The target is a DUF86 domain-containing protein from Methanoregula sp.

Target sequence: MSGRNTLELIHGILTEITKVSRLIEGYQYEDFYRDEQTYTMVTGCIRNLDTMARQMPTIIQVKYALLPWKELAALEEEVAHADTVTRPGVIWRICTETLPRIQPLVENLIEELEK

Starting nanobody, numbered sequentially along the chain: QVQLVESGGGSVQAGGSLRLSCAASGSISSIFLMAWFRQAPGKGREGVAVIFKGKPIYDAVKGRFTISQDNAKNTLYLQMNSLKPEDTAMYYCAATTRSSLSGGVDDAADYDYWGQGTQVTVSS

Here is the predicted structure of the unmutated complex.
């Protein structure tokens, strides 16, 4: 969604992170790997995260540098460069390591901006 | 082919609670997503809560509403707590059988099956 204001983009980022957390709740890697529908949904969320991070204005990225904007903006490239055998593992690591680390940072930023 | 029938709407004072029900019938095993949407006067249909394989995956109202389902009864629920006048709307149960979505899980355009709606009115 181009033209969204900064707060809307940040809320959108949290929304996508939350969707991923819910989609994989209770899963082990094998459950994720075998669930084509969940895999497709998660891949879409990752694409959306990449898009919204790249739409974030540079001045905001500098102001709130504790968030890893470049890491978020590189997610789709990371997935795309993985081969077919390794790609599910790359996506799983994003879901279970990267996004959970980022989530509290996004939540804190939203709280600061909504004062 | 999926049929959806909502119930449980009504009038309530602010701060009150309601539980909406949606009975699903027909080709239920083909359902990919189920959701509650609402439409306030003069507005479009807004996604409220979405459930995927028994897991709530979207919530527009910061935990005041809880989506759940009872697979034995093929029924979707929306527990609505701490109701506010701005929650006044026609509430719709929706389902899609498509796993390839053009928008987000909260986008009405991706849902092919809809109930008739049930009115929720919250007075101050």
């Amino acid at each position: 969604m181009s033209g969204r204001n900064t707060l809307e983009l940040i809320h959108g980022i949290l929304t996508e992170i939350t969707k991923v957390s819910r989609l994989i709740e209770g899963y082990q890697y094998e459950d994720f790997y075998r669930d084509e529908q969940t895999y497709t949904m998660v891949t879409g969320c990752i694409r959306n995260l990449d898009t919204m991070a790249r739409q974030m204005p540079t001045i905001i990225q500098v102001k709130y540098a504790l968030l890893p904007w470049k890491e978020l903006a590189a997610l789709e490239e990371e997935v795309a460069h993985a081969d077919t055998v390794t790609r599910p593992g790359v996506i799983w690591r994003i879901c279970t390591e990267t996004l959970p680390r980022i989530q509290p940072l996004v939540e804190n930023l939203i709280e600061e901006l909504e004062k | 082919q999926v049929q959806l029938v909502e119930s449980g709407g009504g009038s309530v004072q602010a701060g009150g609670s309601l539980r909406l029900s949606c009975a699903a019938s027909g080709s239920i095993s083909s359902i990919f997503l189920m959701a509650w949407f609402r439409q306030a006067p003069g507005k479009g249909r807004e996604g409220v809560a979405v459930i995927f394989k028994g897991k709530p995956i979207y919530d527009a109202v910061k935990g005041r509403f809880t989506i759940s389902q009872d697979n034995a009864k093929n029924t979707l629920y929306l527990q609505m707590n701490s109701l506010k006048p701005e929650d006044t709307a026609m509430y719709y149960c929706a389902a899609t059988t498509r796993s390839s979505l053009s928008g987000g899980v909260d986008d009405a355009a991706d849902y092919d099956y809809w109930g008739q709606g049930t009115q929720v009115t919250v007075s101050s």

Nothing here is measured in the lab: every structure and every outcome is a computed prediction.

## Design 1: K55R/I57D

We begin with K55R/I57D, which comes out behind the starting nanobody, our baseline, in the prediction. Both positions sit in CDR2, where K55 hydrogen-bonds to the backbone of target L23 and E25, and I57 rests against L23. The variant cannot be placed reliably on the target. Putting a charged aspartate beside a leucine is a plausible cost, but we cannot separate it from the arginine's effect.

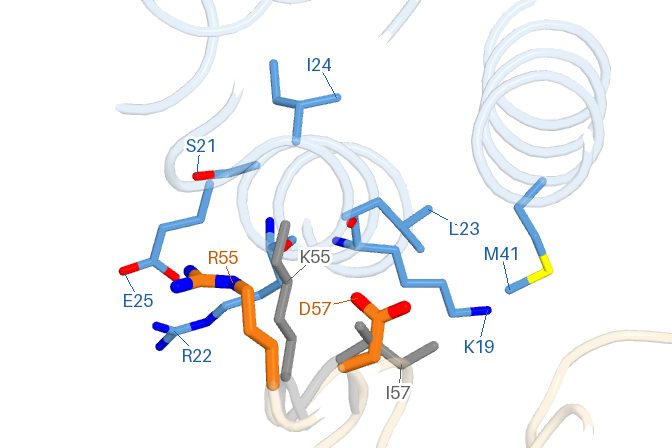
K55R/I57D laid onto the baseline pose near target R22, L23 and E25, with old side chains in gray, new ones in orange and target residues in blue. In every panel, a dashed line is a polar contact in that particular model; a bond that most other predictions lack is treated as absent in the text.

## Design 2: L33F/K53H

L33F/K53H is predicted to bind more weakly. In the baseline, L33 in CDR1 lies against target M41, and K53 in CDR2 forms a salt bridge with target D35. Histidine is shorter than lysine and mostly neutral, so it would struggle to keep that bridge, while phenylalanine needs more room than leucine. Either could matter, and the new pose is too uncertain to tell us which.

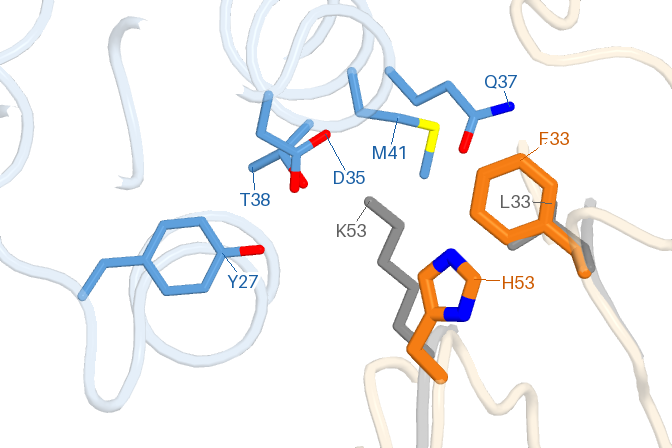
L33F/K53H laid onto the baseline pose, with target D35, Q37, T38 and M41.

## Design 3: F52S

On its own, F52S is a predicted loss. The F52 ring in CDR2 lies across target L23, Q37 and T38, and with serine no dependable binding arrangement emerges. A small polar side chain presumably leaves that surface uncovered.

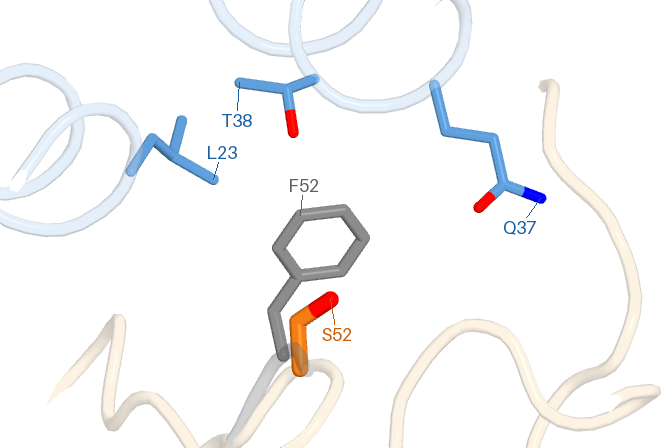
F52S laid onto the baseline pose, beside target L23, Q37 and T38.

## Design 4: L101R

Now to CDR3, where L101R comes out ahead in the prediction. Neither the leucine nor the arginine touches the target consistently, so the contacts do not explain the gain. We carry R101 forward in the new baseline.

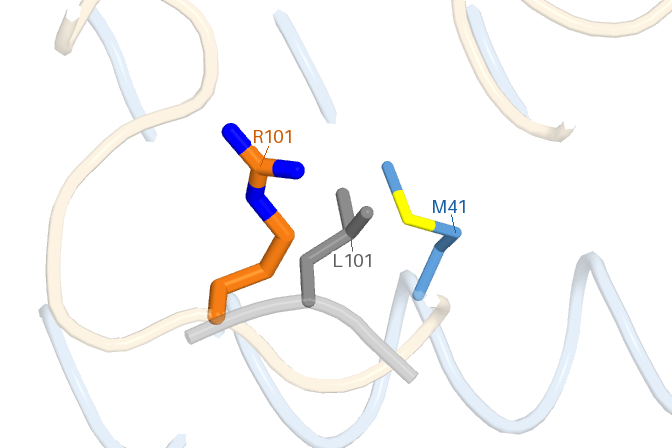
L101R, shown with target M41.

## Design 5: K55R/S102L

K55R/S102L is predicted to destabilize the complex severely. The baseline's K55 leans on target L23 and hydrogen-bonds to its backbone, while S102 in CDR3 has no regular partner. The variant has no well-defined pose. K55R has now appeared in two losses, which casts suspicion on the broader arginine tip, but it has company both times.

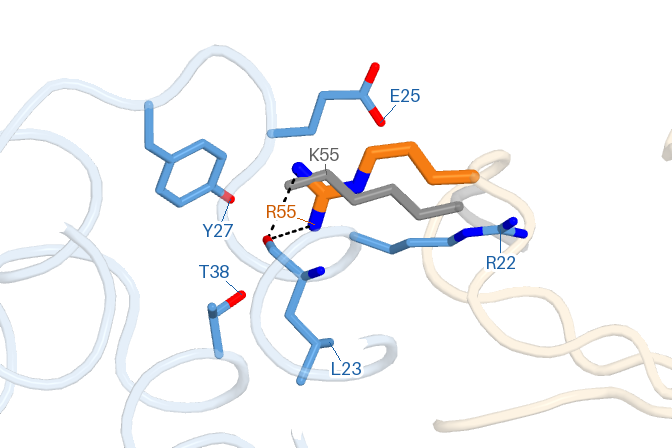
The K55R substitution, with target R22, L23, E25, Y27 and T38.

## Design 6: F32V

The substitution F32V is predicted to be beneficial. In CDR1, F32 contacts both Q37 and M41 of the target. Valine keeps only Q37, and the binder's K53 gains a hydrogen bond to that same glutamine. One reading is that removing the ring lets CDR2 settle better around Q37, so a smaller side chain can help even while giving up a contact. V32 joins R101 in the baseline.

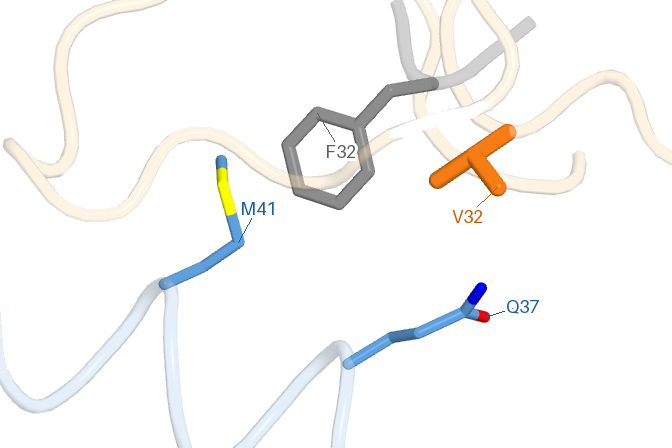
F32V next to target Q37 and M41.

## Design 7: S100R

With S100R, the prediction shows a large loss. S100 in CDR3 only grazes target T40 and M41, and arginine just brushes T40. The larger changes are elsewhere: the binder loses the hydrogen bond from K53 to target Q37, along with the backbone hydrogen bonds from R101 to target R47 and from S102 to target N48. This suggests that the small serine matters for how the loop sits, despite touching so little itself.

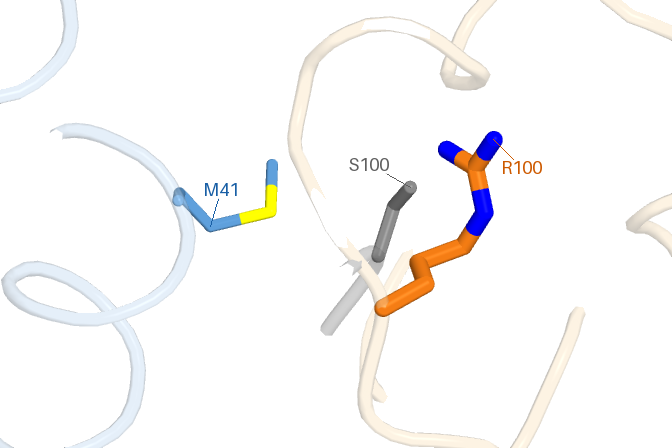
S100R, shown with target M41.

## Design 8: K55V/S100D

The pair K55V/S100D falls far behind in the prediction, and its position on the target is unresolved. Valine has no side-chain donor to replace the hydrogen bonds from K55 to the backbone of target L23 and E25. Aspartate, meanwhile, puts a charge where S100 skims target T40 and M41. Both are reasonable suspects.

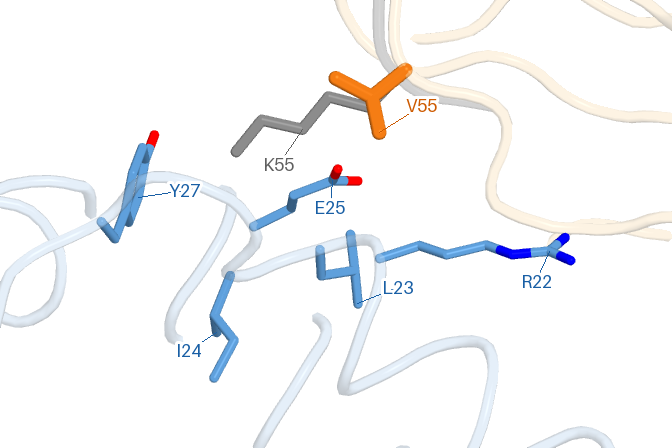
K55V laid onto the baseline pose, near target L23, I24 and E25.

## Design 9: Y58A/G103D

Y58A/G103D is predicted to bind much more weakly. Y58 in CDR2 rests on target T15, whereas alanine merely brushes R22. In CDR3, the backbone of G103 hydrogen-bonds to target K19, but aspartate makes only a glancing contact with N48. Notice that placing an acid near a lysine does not guarantee a salt bridge.

The binder's L33 picks up target M41, but the hydrogen bonds from K53 to target Q37 and from R101 to target R47 disappear. The binder seems to shift, whether from losing the ring, the flexible glycine or both.

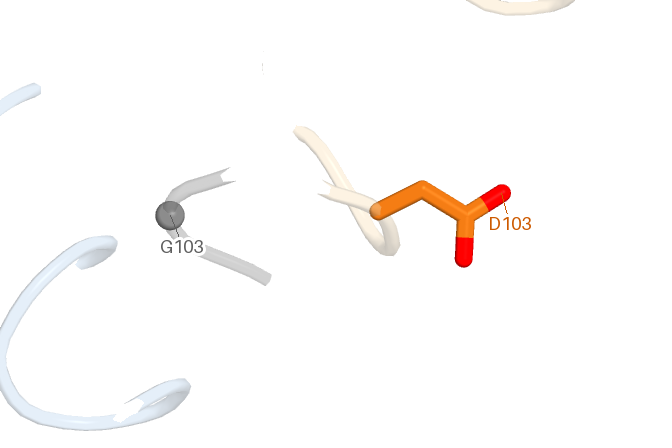
G103D, with the old binder laid onto the new pose and no target residue close enough to be drawn.

## Design 10: F52Y/S99R

Next is F52Y/S99R, which is predicted to be deleterious. Tyrosine keeps the contacts of F52 with target L23, Q37, T38 and M41, and adds hydrogen bonds to T38, including its backbone. In CDR3, S99 lies against target M41; arginine instead reaches E36, Q37 and T40 and forms a salt bridge with E36.

So the design gains polar contacts and still loses ground. The hydrogen bond from binder K53 to target Q37 is gone, which may mean the larger side chains disturb the fit around Q37, though we cannot blame either one individually.

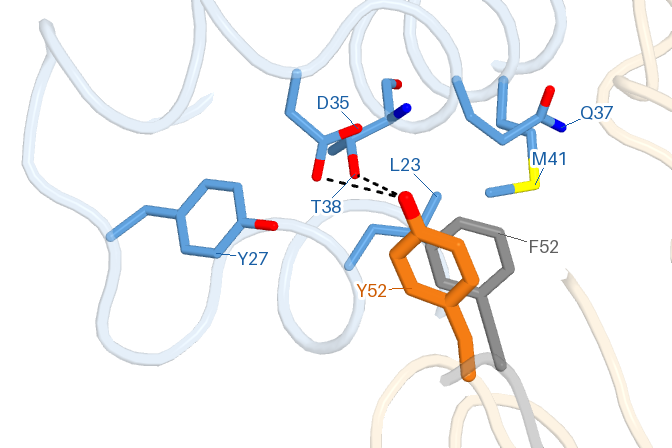
F52Y among target L23, Q37, T38 and M41.

## Design 11: G104W

G104W is predicted to be roughly neutral. Glycine at this CDR3 position hardly reaches target K19, while tryptophan spreads over target M1, E16, N48 and M52 and hydrogen-bonds to N48. There is evidently room for it in the model, but the extra contacts bring no clear benefit, perhaps because restricting the loop offsets them. The baseline keeps G104.

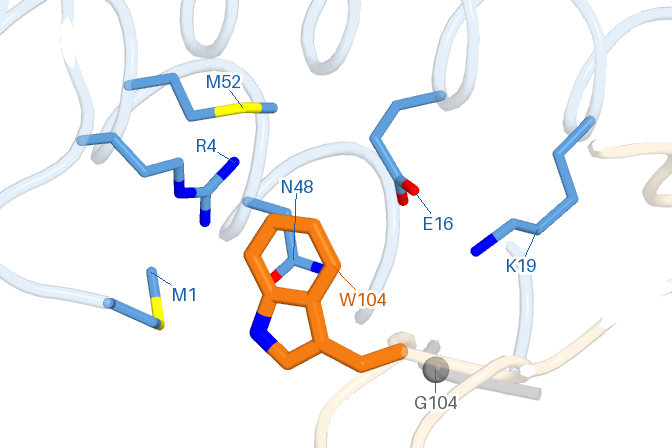
G104W with target M1, E16, K19, N48 and M52.

## Design 12: L33M/S99N

L33M/S99N is predicted to bind more tightly. L33 has no persistent target contact in the current baseline, and methionine lightly touches target M41. At position 99, asparagine trades the serine's contact with M41 for target Q37 and T40, and the binder's V105 now settles against M41.

A modest, neutral amide may suit the polar Q37 and T40 while leaving M41 to nonpolar partners. The credit belongs to the pair, and both substitutions enter the baseline alongside V32 and R101.

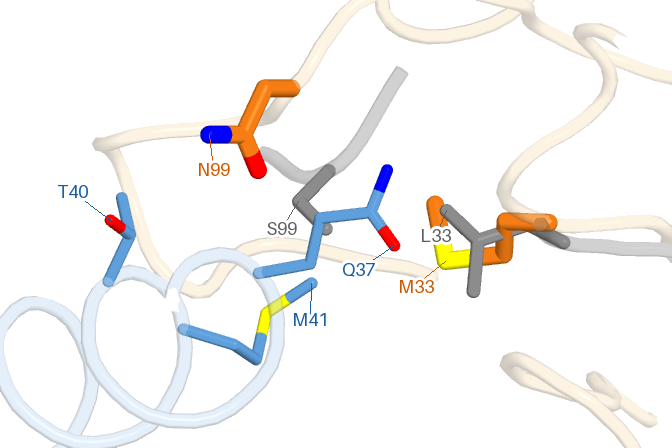
L33M/S99N beside target Q37, T40 and M41.

## Design 13: F52L/Y58D

For F52L/Y58D, the predicted loss is large, and no convincing pose is found. Two aromatic rings go at once: F52 from target L23, Q37, T38 and M41, and Y58 from target T15. Leucine is smaller than phenylalanine, and aspartate is short and charged, so both patches probably lose cover.

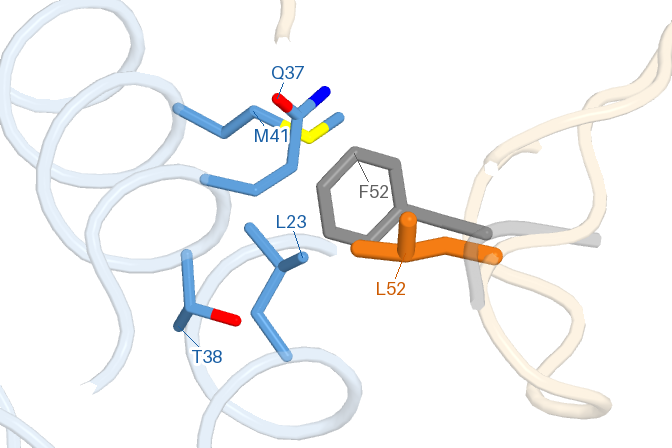
The F52L substitution, with target L23, Q37, T38 and M41.

## Design 14: F52R/Y58I

At the same positions, F52R/Y58I also comes out far behind in the prediction, again without a reliable placement. Arginine brings a charge to where F52 meets the nonpolar L23 and M41 of the target. Isoleucine is hydrophobic, but may lack the reach of Y58 toward target T15. Their separate costs are unknown.

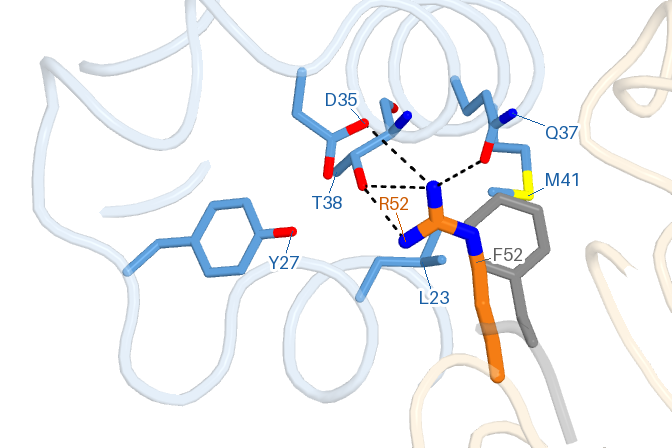
F52R with target L23, D35, Q37, T38 and M41.

## Design 15: Y58P

Taken alone, Y58P is predicted to be strongly deleterious, leaving the binding mode uncertain. Proline removes the ring that rests on target T15 and also constrains the backbone. Together with the alanine, aspartate and isoleucine designs, this points to a need for tyrosine's size and shape, although those were paired substitutions and proline may do harm of its own.

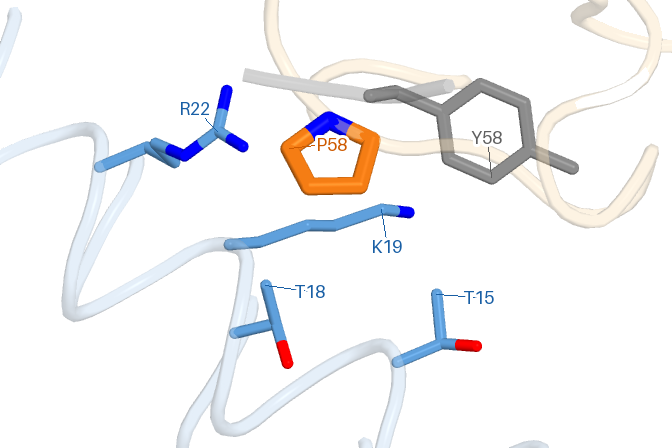
Y58P near target T15, T18, K19 and R22.

## Design 16: F52L

The single substitution F52L is predicted to destabilize the complex greatly. The packing of F52 across target L23, Q37, T38 and M41 gives way to an ill-defined pose, this time with Y58 intact. Hydrophobicity alone therefore seems insufficient here. The serine and leucine results both suggest that this patch needs a broad, flat ring.

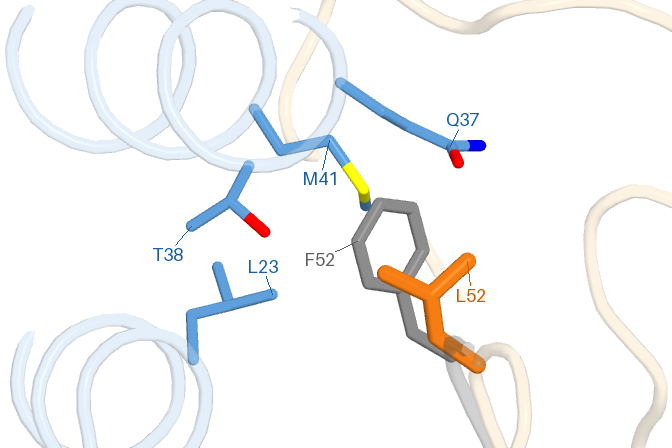
F52L beside target L23, Q37, T38 and M41.

## Design 17: I57Y/S102N

I57Y/S102N gives a steep predicted loss. In the baseline, I57 fits against target R22 and L23, and the backbone of S102 hydrogen-bonds to target N48. We have no trustworthy pose for the variant. Tyrosine may be too bulky for the isoleucine's place, or asparagine may alter the CDR3 turn that presents that backbone.

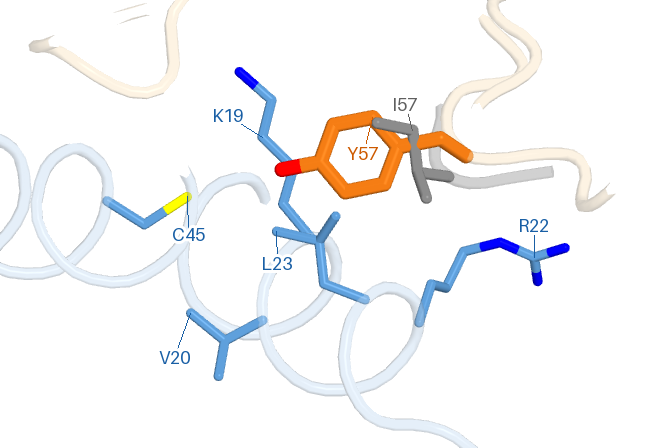
I57Y with target K19, V20, R22, L23 and C45.

## Design 18: P56L/I57T

P56L/I57T is predicted to bind far more weakly, and its docking is unclear. P56 only skims target R22, but its rigidity may help shape CDR2. Threonine keeps the branching of I57 while offering less nonpolar surface to target R22 and L23. A looser loop, poorer packing or both could account for the result.

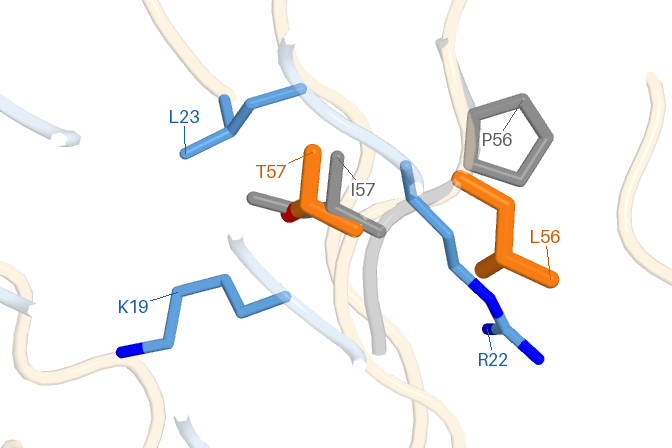
P56L/I57T near target K19, R22 and L23.

## The resulting nanobody

The best design overall is design 12, carrying F32V/L33M/S99N/L101R. It comes out far ahead of the start in the prediction, although the modelled interface is only moderately certain.

Final sequence: QVQLVESGGGSVQAGGSLRLSCAASGSISSIVMMAWFRQAPGKGREGVAVIFKGKPIYDAVKGRFTISQDNAKNTLYLQMNSLKPEDTAMYYCAATTRNSRSGGVDDAADYDYWGQGTQVTVSS

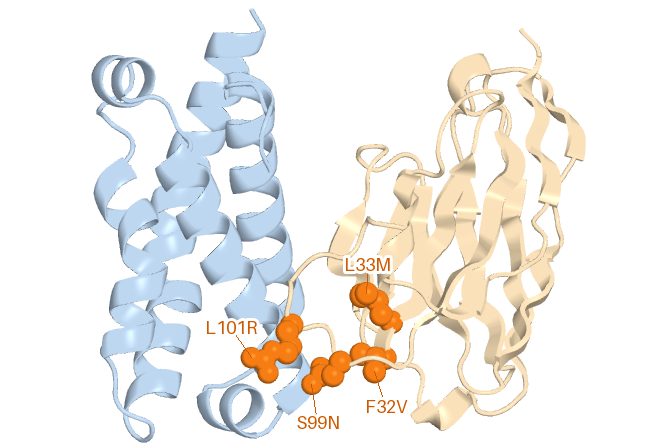
The whole final complex, with the target in pale blue, the binder in pale orange and the side chains that differ from the start as orange spheres.

## What this target asks of a binder

The predictions favor keeping CDR2 as it is. The clearest preference is for phenylalanine at binder position 52, covering target L23, Q37, T38 and M41. Around it, they favor lysine at 53 for target D35 and Q37, lysine at 55 for the backbone of L23 and E25, a branched hydrophobe at 57 against R22 and L23, and tyrosine at 58 on T15. The evidence for 53, 55 and 57 comes only from paired substitutions.

In CDR1, the predictions favor a compact valine at 32 beside target Q37, and methionine at 33 together with asparagine at 99 in CDR3, which meets target Q37 and T40. They also favor arginine at 101, for reasons that remain unclear. The CDR3 backbone at 101, 102 and 103 hydrogen-bonds to target R47, N48 and K19, respectively, and the nonpolar V105 rests on K19 and M41. Keeping S100, S102 and G103 small appears to suit that arrangement.

What the predictions disfavor is removing the rings at 52 and 58, putting a charge at 100, and changes that cost the hydrogen bond from binder K53 to target Q37. Added bulk is tolerated at 104, but extra contacts alone are no assurance of tighter predicted binding.